The surface we are looking at belongs to a bacterial L-rhamnose 1-epimerase. It has a helical part, where alanines, a leucine and a tryptophan lie among polar and charged side chains, and next to that a stretch of loop. Covering it is a 72-residue minibinder with three strands and a helix.

Here is the target: MSPRAPQRHAFVVGVRPEHRERYLDLHRAVWPQVEQTLREANITNYSIFLTGDTLFAYYEYVGDDHEADLARVAADPVSQEWWTHTDPCQRRIAEERVPGALWQPIDEIWHLS

And here is the starting binder: MKIIIQSKRLPIEDNDGHFYQRIFIFIEIDGRAVHQARVLVEFPIDASDEEVERVAERLGREAAEEVLRQRQ

Structure prediction before any mutation:
Amino acid sequence: MSPRAPQRHAFVVGVRPEHRERYLDLHRAVWPQVEQTLREANITNYSIFLTGDTLFAYYEYVGDDHEADLARVAADPVSQEWWTHTDPCQRRIAEERVPGALWQPIDEIWHLS
Amino acid sequence: MKIIIQSKRLPIEDNDGHFYQRIFIFIEIDGRAVHQARVLVEFPIDASDEEVERVAERLGREAAEEVLRQRQ
């Protein structure tokens, strides 16, 4: 049986300088139920990187319906409570591909397996 | 197309005369989820519920227009 290649997804969002420390503190101990909901949504290899005031997120998706799984995560009450702590630390970026969204998808321009 | 908007004021202690509203936008076409977005909007502390609702509805409409544009 050949393994199926995961879908790769990357995103950017700003971090508010006055809330940078808070954001980092929250991510030292992400709530276990938030992590579990992401795993149940077929999301793996999820990392968040920071440079200056810009956060970059990357994850791989191994499920069959990405939008449906994202909608389930978005509707999860524990994840929604978690985001009440992280969202105020973030800032929308000027170049919005998805109008109004915090995390903005970015293109993959090269990949090496 | 079905547009679902969920709106909640966030409990933040240190906003200088402002509050944050979290607006979730979910869009379904033929019963299938095709879009979701979490938007954080800053309002002056004296903004009315009606002003917040108008902004949330506008964001929902803008997201729906973009979804339709991308599917053309």
């Amino acid at each position: 049986m050949s393994p199926r290649a995961p879908q790769r997804h990357a995103f950017v969002v700003g971090v508010r300088p006055e809330h940078r420390e808070r954001y980092l503190d929250l991510h030292r101990a992400v709530w276990p139920q938030v992590e579990q909901t992401l795993r149940e949504a077929n999301i793996t290899n999820y990392s968040i990187f920071l440079t200056g005031d810009t956060l970059f997120a990357y994850y791989e998706y191994v499920g069959d319906d990405h939008e449906a799984d994202l909608a389930r995560v978005a509707a999860d009450p524990v994840s929604q409570e978690w985001w009440t702590h992280t969202d105020p630390c973030q800032r929308r970026i000027a170049e919005e591909r998805v109008p109004g969204a915090l995390w903005q998808p970015i293109d993959e321009i090269w990949h090496l397996s | 197309m079905k547009i679902i908007i969920q709106s909640k004021r966030l409990p933040i202690e240190d906003n200088d005369g402002h509050f944050y509203q979290r607006i979730f936008i979910f869009i379904e076409i033929d019963g299938r989820a095709v879009h979701q977005a979490r938007v954080l909007v800053e309002f002056p502390i004296d903004a009315s519920d009606e002003e917040v609702e108008r902004v949330a509805e506008r964001l929902g409409r803008e997201a729906a227009e973009e979804v339709l544009r991308q599917r053309q």

Every structure and effect we will discuss is a model's prediction, untested at the bench. We take the variants in order and compare each with the template, meaning the best design up to that point.

## Variant 1: p.Val39Ser

The predicted effect of p.Val39Ser is that binding gets weaker. Val39, on the binder's third strand, rests against Gly100 in the target's loop. With serine, the model cannot place the binder reliably. A hydroxyl may be a poor substitute for a nonpolar group here, and we keep the starting template.

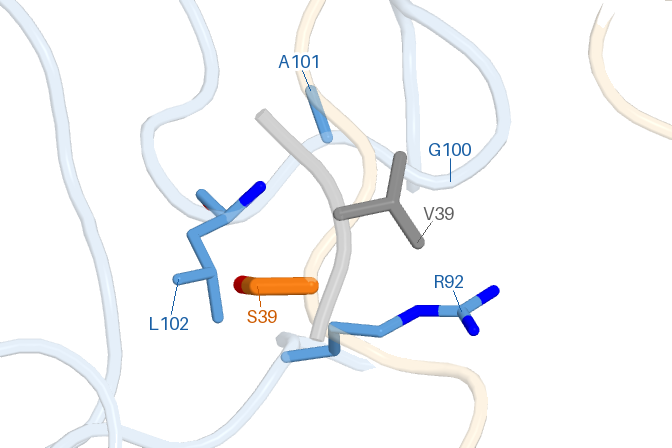
Here is p.Val39Ser laid onto the earlier pose, with the old side chain gray, the new one orange, and target Arg92, Gly100, Ala101 and Leu102 blue. Dashes in these pictures mark polar contacts in a single prediction; a bond that most other predictions lack is treated as absent in the text.

## Variant 2: p.Gln6Met

What p.Gln6Met does, basically, is reduce predicted binding. Gln6, on the binder's first strand, only grazes target Gln80, yet methionine leaves the binder's position uncertain. Perhaps an amide suits that polar neighbour better than a greasy chain does. Glutamine stays.

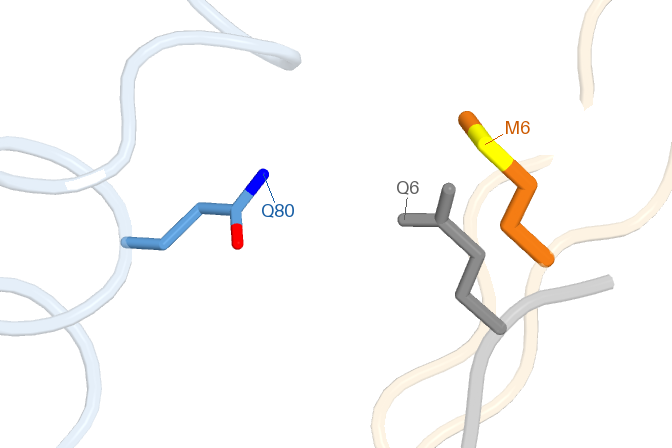
We see p.Gln6Met beside target Gln80.

## Variant 3: p.Val34His

Given p.Val34His, the model expects diminished binding. The binder's Val34, on strand three, just brushes target Glu67, and the variant has no dependable docking arrangement. So faint a contact explains little, though valine's preference for strands may matter. The template is unchanged.

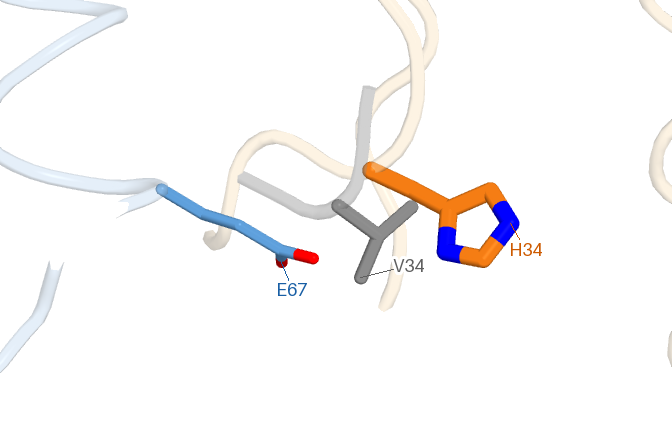
This is p.Val34His, with target Glu67.

## Variant 4: p.Glu66Tyr

Looking at p.Glu66Tyr, the computed binding verdict is strongly favorable. Glu66, on the binder's helix, has no lasting contact with the target, whereas tyrosine lies against target Val98 and Pro99. An aromatic ring plausibly covers these nonpolar loop residues in a way that a carboxylate cannot. Elsewhere, binder Arg22 gains packing against target Gln80, and binder Ile12 leaves target Pro88. This becomes our template.

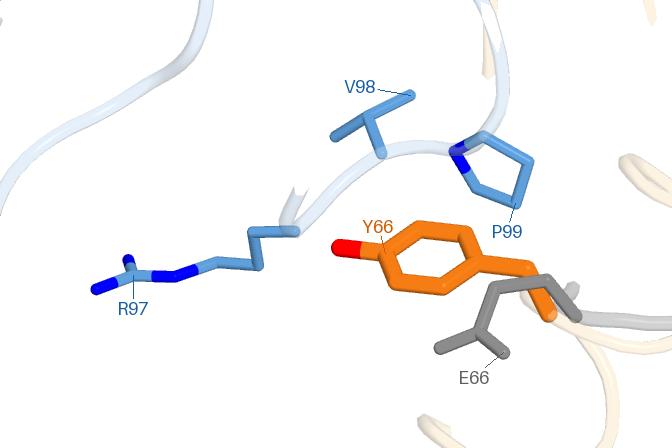
Target Arg97, Val98 and Pro99 are drawn around p.Glu66Tyr.

## Variant 5: p.Val39Ala

Once p.Val39Ala is introduced, the modelled interaction strengthens. Alanine only skims target Gly100, where valine sat against it, so added contact is not the explanation. Remember that serine did worse than valine, although on the earlier template. One reading is that this strand position prefers something both small and nonpolar beside the target's loop. We carry Ala39 forward with Tyr66.

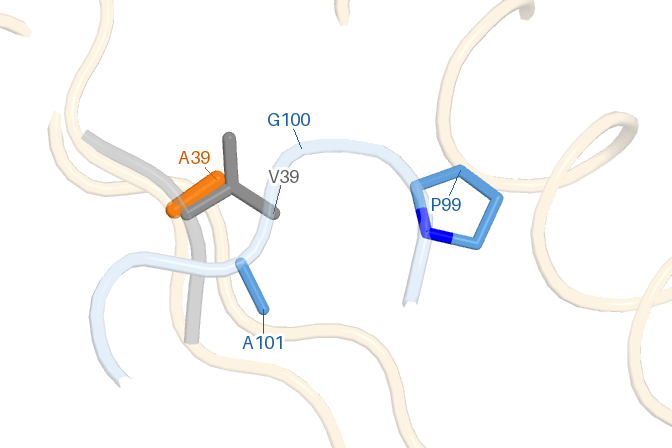
This view shows p.Val39Ala with target Pro99, Gly100 and Ala101.

## Variant 6: p.Arg38Phe

The predicted effect of p.Arg38Phe is much weaker binding. Arg38, on the binder's third strand, lies against target Trp83 and Asp87, forms a salt bridge with that aspartate, and makes a backbone-to-backbone hydrogen bond with target Leu102. With phenylalanine, no trustworthy complex emerges. The ring cannot supply a positive charge, which is probably part of the trouble. We keep arginine.

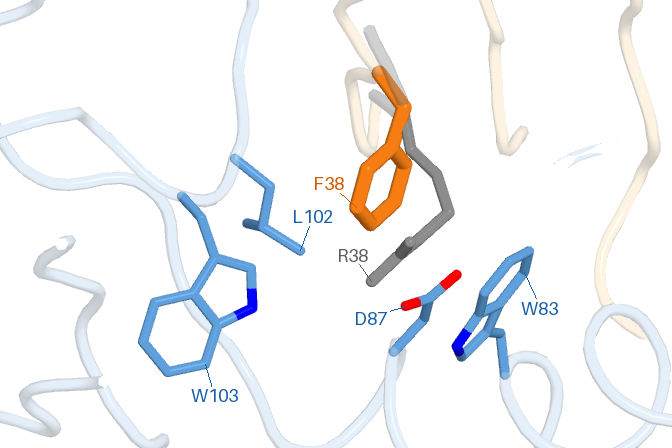
Here p.Arg38Phe appears among target Trp83, Asp87, Leu102 and Trp103.

## Variant 7: p.Phe24Gln

What p.Phe24Gln does is cut predicted binding sharply. Phe24, on the binder's second strand, nestles against target Ala74 and Trp83. Glutamine instead hydrogen-bonds to target Asp87, and the binder shifts. Its Ala33 now meets target Ala74, and its His35 meets target Leu70 and Trp83. But binder Arg22 loses its hydrogen bond to the backbone of target Gln80, while binder Phe26 and Leu40 leave target Ala74 and Asp87, respectively. The new contacts apparently cannot repay the lost aromatic packing, so Phe24 stays.

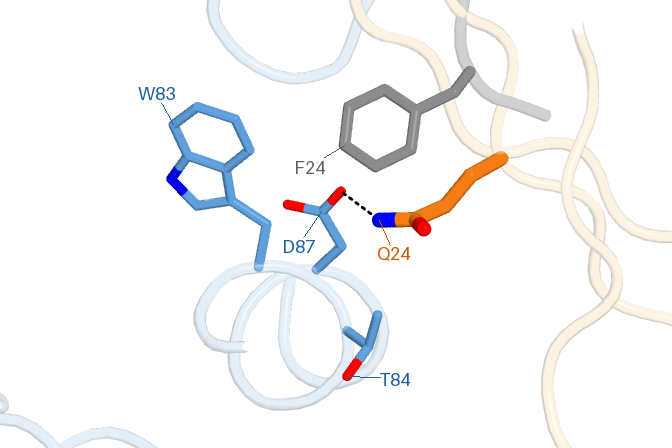
For p.Phe24Gln, the old binder is laid onto the new pose, beside target Trp83, Thr84 and Asp87.

## Variant 8: p.Leu59Asn

Given p.Leu59Asn, the model expects essentially unaltered binding. Leu59, on the binder's helix, makes glancing contact with target Gly100, and asparagine holds on to nothing in the target. Binder Phe24 picks up target Gln80, and binder Ala39 gains a backbone hydrogen bond with Gly100, without any clear net benefit. The template stands.

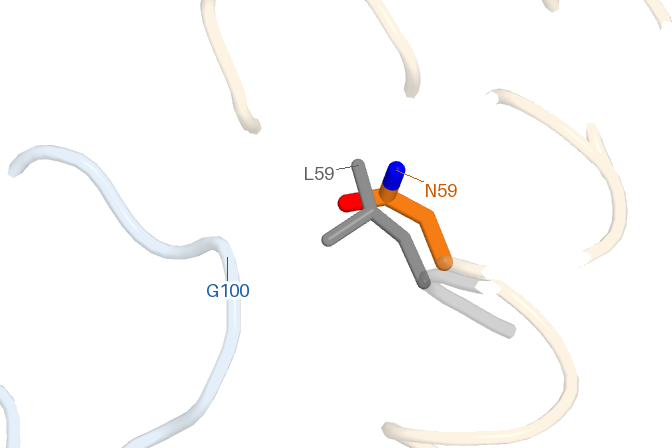
We see p.Leu59Asn with target Gly100.

## Variant 9: p.His35Ile

For p.His35Ile, the predicted binding verdict is strongly unfavorable. His35, on the binder's third strand, only lightly touches target Glu67 and Val98, but with isoleucine the model finds no convincing placement. Those light contacts do not account for so large a loss. We keep histidine.

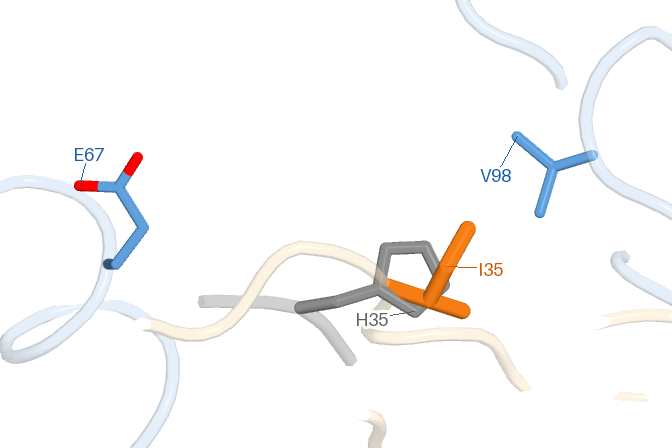
Target Glu67 and Val98 accompany p.His35Ile.

## Variant 10: p.His35Tyr

Once p.His35Tyr is introduced, the computed interaction weakens. Tyrosine presses more fully against target Val98 than histidine did, while the light touch on target Glu67 disappears. Since the penalty is smaller than with isoleucine, we might infer that a flat ring helps, and that histidine's size or polarity fits better. His35 remains.

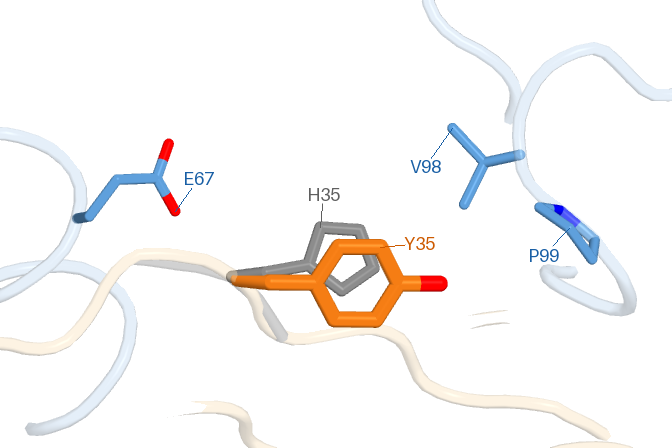
This is p.His35Tyr, with target Glu67, Val98 and Pro99.

## Variant 11: p.Leu59Ile

The expected effect of p.Leu59Ile is that binding gets neither stronger nor weaker. Isoleucine keeps this helix position hydrophobic but gives up leucine's faint contact with target Gly100. Binder Phe24 and Phe26 gain contacts with target Gln80 and Ala71, respectively, but that is not enough to replace the template.

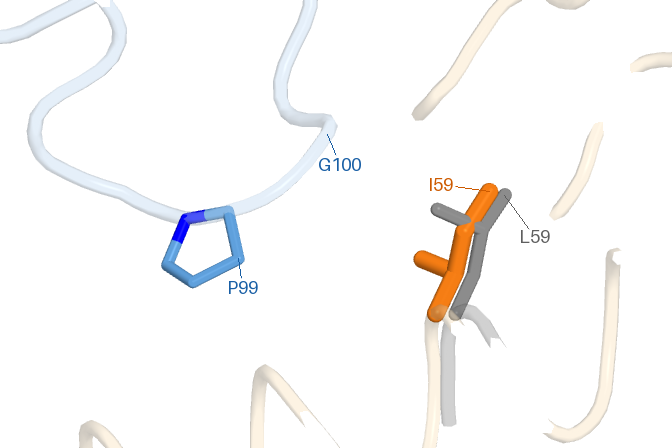
Here p.Leu59Ile is shown with target Pro99 and Gly100.

## Variant 12: p.Leu59Gln

What p.Leu59Gln does, basically, is leave predicted binding as it was. Again the slight contact with target Gly100 goes, and binder Phe24 reaches target Gln80. Asparagine, isoleucine and glutamine all do about as well as leucine, suggesting that this side chain contributes little to the interface. We stay with leucine.

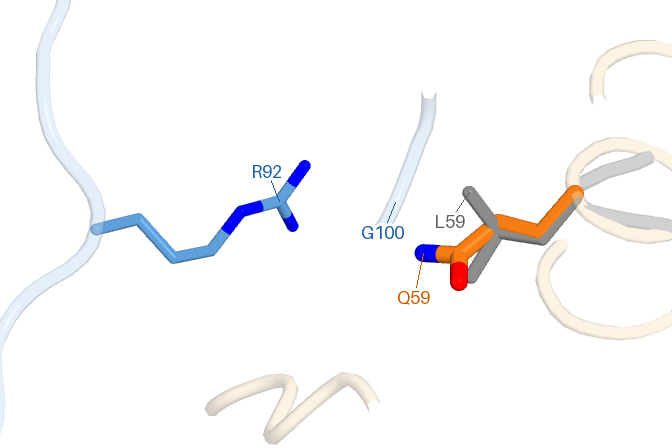
This view shows p.Leu59Gln with target Arg92 and Gly100.

## Variant 13: p.Lys8Gln

Given p.Lys8Gln, the model expects much the same binding. Lys8, on the binder's first strand, skims target Glu81 and Thr84, while glutamine makes no persistent contact. Binder Phe24 gains target Gln80, binder Phe26 gains target Ala75, and binder Gln36 gains target Ala71. Any attraction between the lysine and Glu81 seems to be minor, or offset by these gains. The mutation is not carried forward.

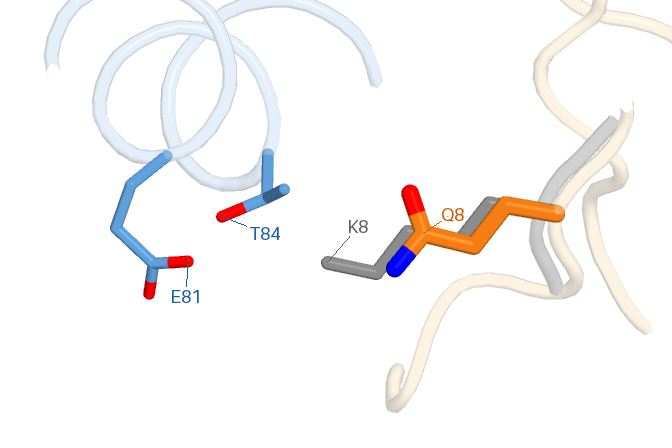
We see p.Lys8Gln beside target Glu81 and Thr84.

## Variant 14: p.Arg38Met

Looking at p.Arg38Met, the computed binding verdict is heavily unfavorable. Methionine keeps the backbone hydrogen bond with target Leu102 and leans on that residue too. However, the salt bridge to target Asp87 is gone, as is the packing against Asp87 and Trp83, and binder Glu62 loses target Pro99. A long, flexible side chain does not appear to be enough, so Arg38 stays.

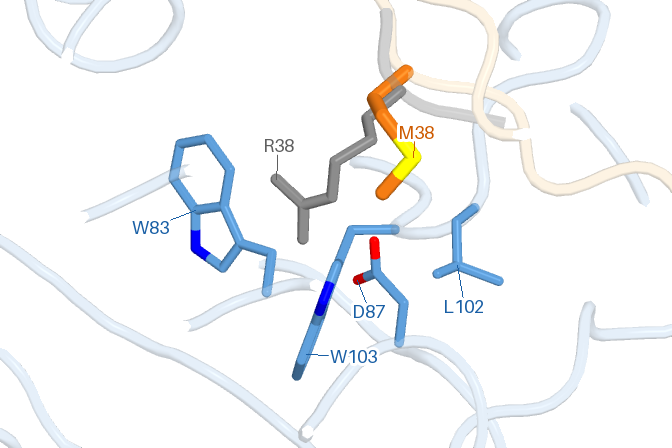
Target Trp83, Asp87, Leu102 and Trp103 are drawn around p.Arg38Met.

## Variant 15: p.Arg38Leu

Once p.Arg38Leu is introduced, the modelled interaction weakens greatly. Of arginine's contacts, only the backbone bond to target Leu102 survives. Aromatic, flexible and branched nonpolar replacements have all fared badly, which suggests that this site needs arginine's reach along target Trp83 and its charge beside target Asp87. We keep the template.

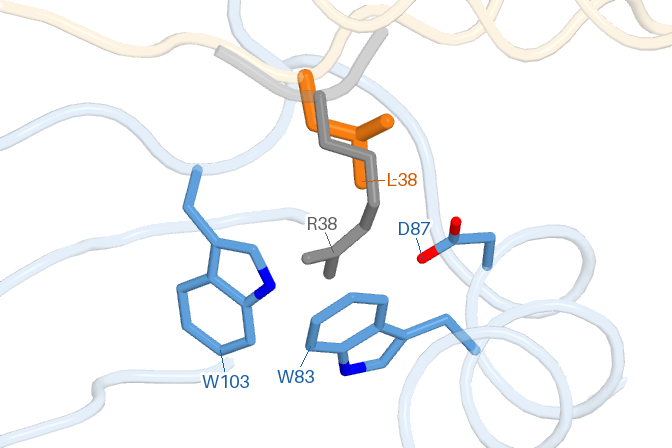
Here is p.Arg38Leu with target Trp83, Asp87 and Trp103.

## Variant 16: p.Arg22Leu

The predicted effect of p.Arg22Leu is stronger binding. Arg22, on the binder's second strand, hydrogen-bonds to the backbone of target Gln80. Leucine instead settles against Trp83, Thr84 and Asp87 on the target's helix. Gln80 finds other partners, a hydrogen bond from binder Gln6 and packing from binder Lys8 and Phe24. Meanwhile Phe24 leaves target Ala74, and binder Arg38 loses its packing against Asp87 but keeps the salt bridge. A compact hydrophobic fit seems worth more here than the old hydrogen bond, and Leu22 joins the template.

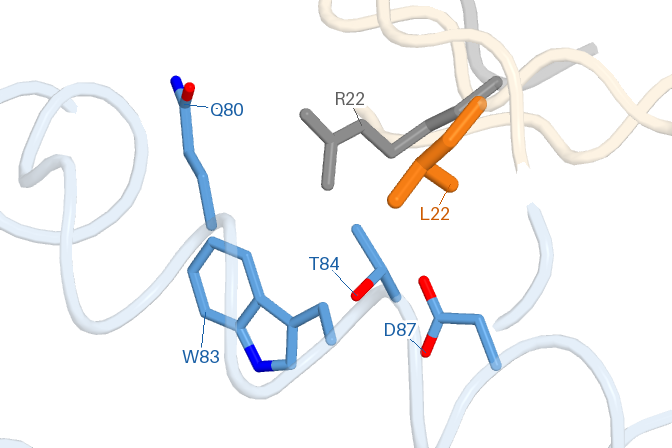
This is p.Arg22Leu among target Gln80, Trp83, Thr84 and Asp87.

## Variant 17: p.Asp16Pro

What p.Asp16Pro does is boost predicted binding. The position lies in a binder loop, and neither residue stays in touch with the target. Binder Tyr20 gains contact with target Pro88 as binder Leu10 loses it, and binder Tyr66 leaves target Pro99. These exchanges do not explain the gain. Proline may stiffen the loop, or removing a negative charge may help. We carry Pro16 forward.

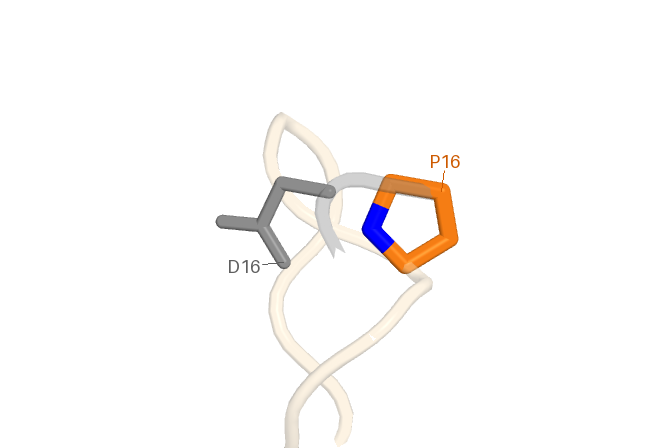
For p.Asp16Pro, the old binder is laid onto the new pose, with no target residue near enough to draw.

## Variant 18: p.Ala33Pro

Given p.Ala33Pro, the model expects binding that is about unchanged. Ala33, on the binder's third strand, grazes target Glu67, Ala68 and Ala71. Proline sits more snugly against both alanines, but binder Leu40 loses target Leu102, and the changes may cancel. We keep alanine.

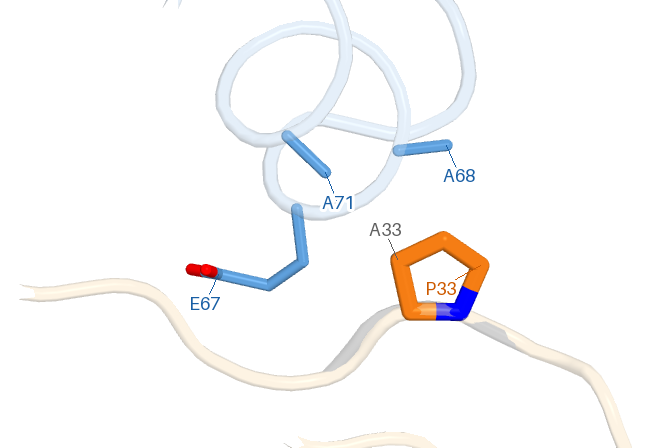
We see p.Ala33Pro with target Glu67, Ala68 and Ala71.

## What this target wants

The best design overall is p.Asp16Pro/p.Arg22Leu/p.Val39Ala/p.Glu66Tyr. It is predicted to bind far better than the start, and its interface is modelled with confidence.

Here is its sequence: MKIIIQSKRLPIEDNPGHFYQLIFIFIEIDGRAVHQARALVEFPIDASDEEVERVAERLGREAAEYVLRQRQ

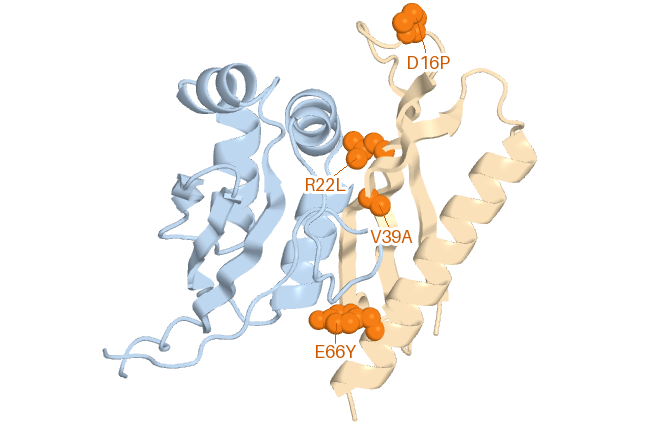
In the whole final complex, the target is pale blue, the binder pale orange, and the side chains that differ from the start are orange spheres.

So what should we take away? Against the target's helices, the predictions favor hydrophobic side chains on the binder's second strand: Leu22 over Trp83, Thr84 and Asp87, Phe24 over Gln80 and Trp83, and Phe26, which was never varied, over Ala71, Ala74 and Ala75. Beside them they favor arginine at binder position 38, pairing with target Asp87 while its backbone bonds to target Leu102, and glutamine at position 6, bonding to target Gln80.

Toward the target's loop, they favor tyrosine at binder position 66, against target Arg97 and Val98, along with histidine at 35 and a small, nonpolar alanine at 39. Away from the target, proline is preferred to aspartate at binder position 16. Positions 8, 33 and 59 tolerate the replacements tried but gain nothing clear from them.

The changes to avoid in the binder are nonpolar replacements for Arg38, glutamine for Phe24, isoleucine or tyrosine for His35, serine at 39, methionine at 6 and histidine at 34. Above all, the predictions favor a binder that covers the target's Trp83 and Val98 with well-fitting side chains while keeping a positive charge next to its Asp87.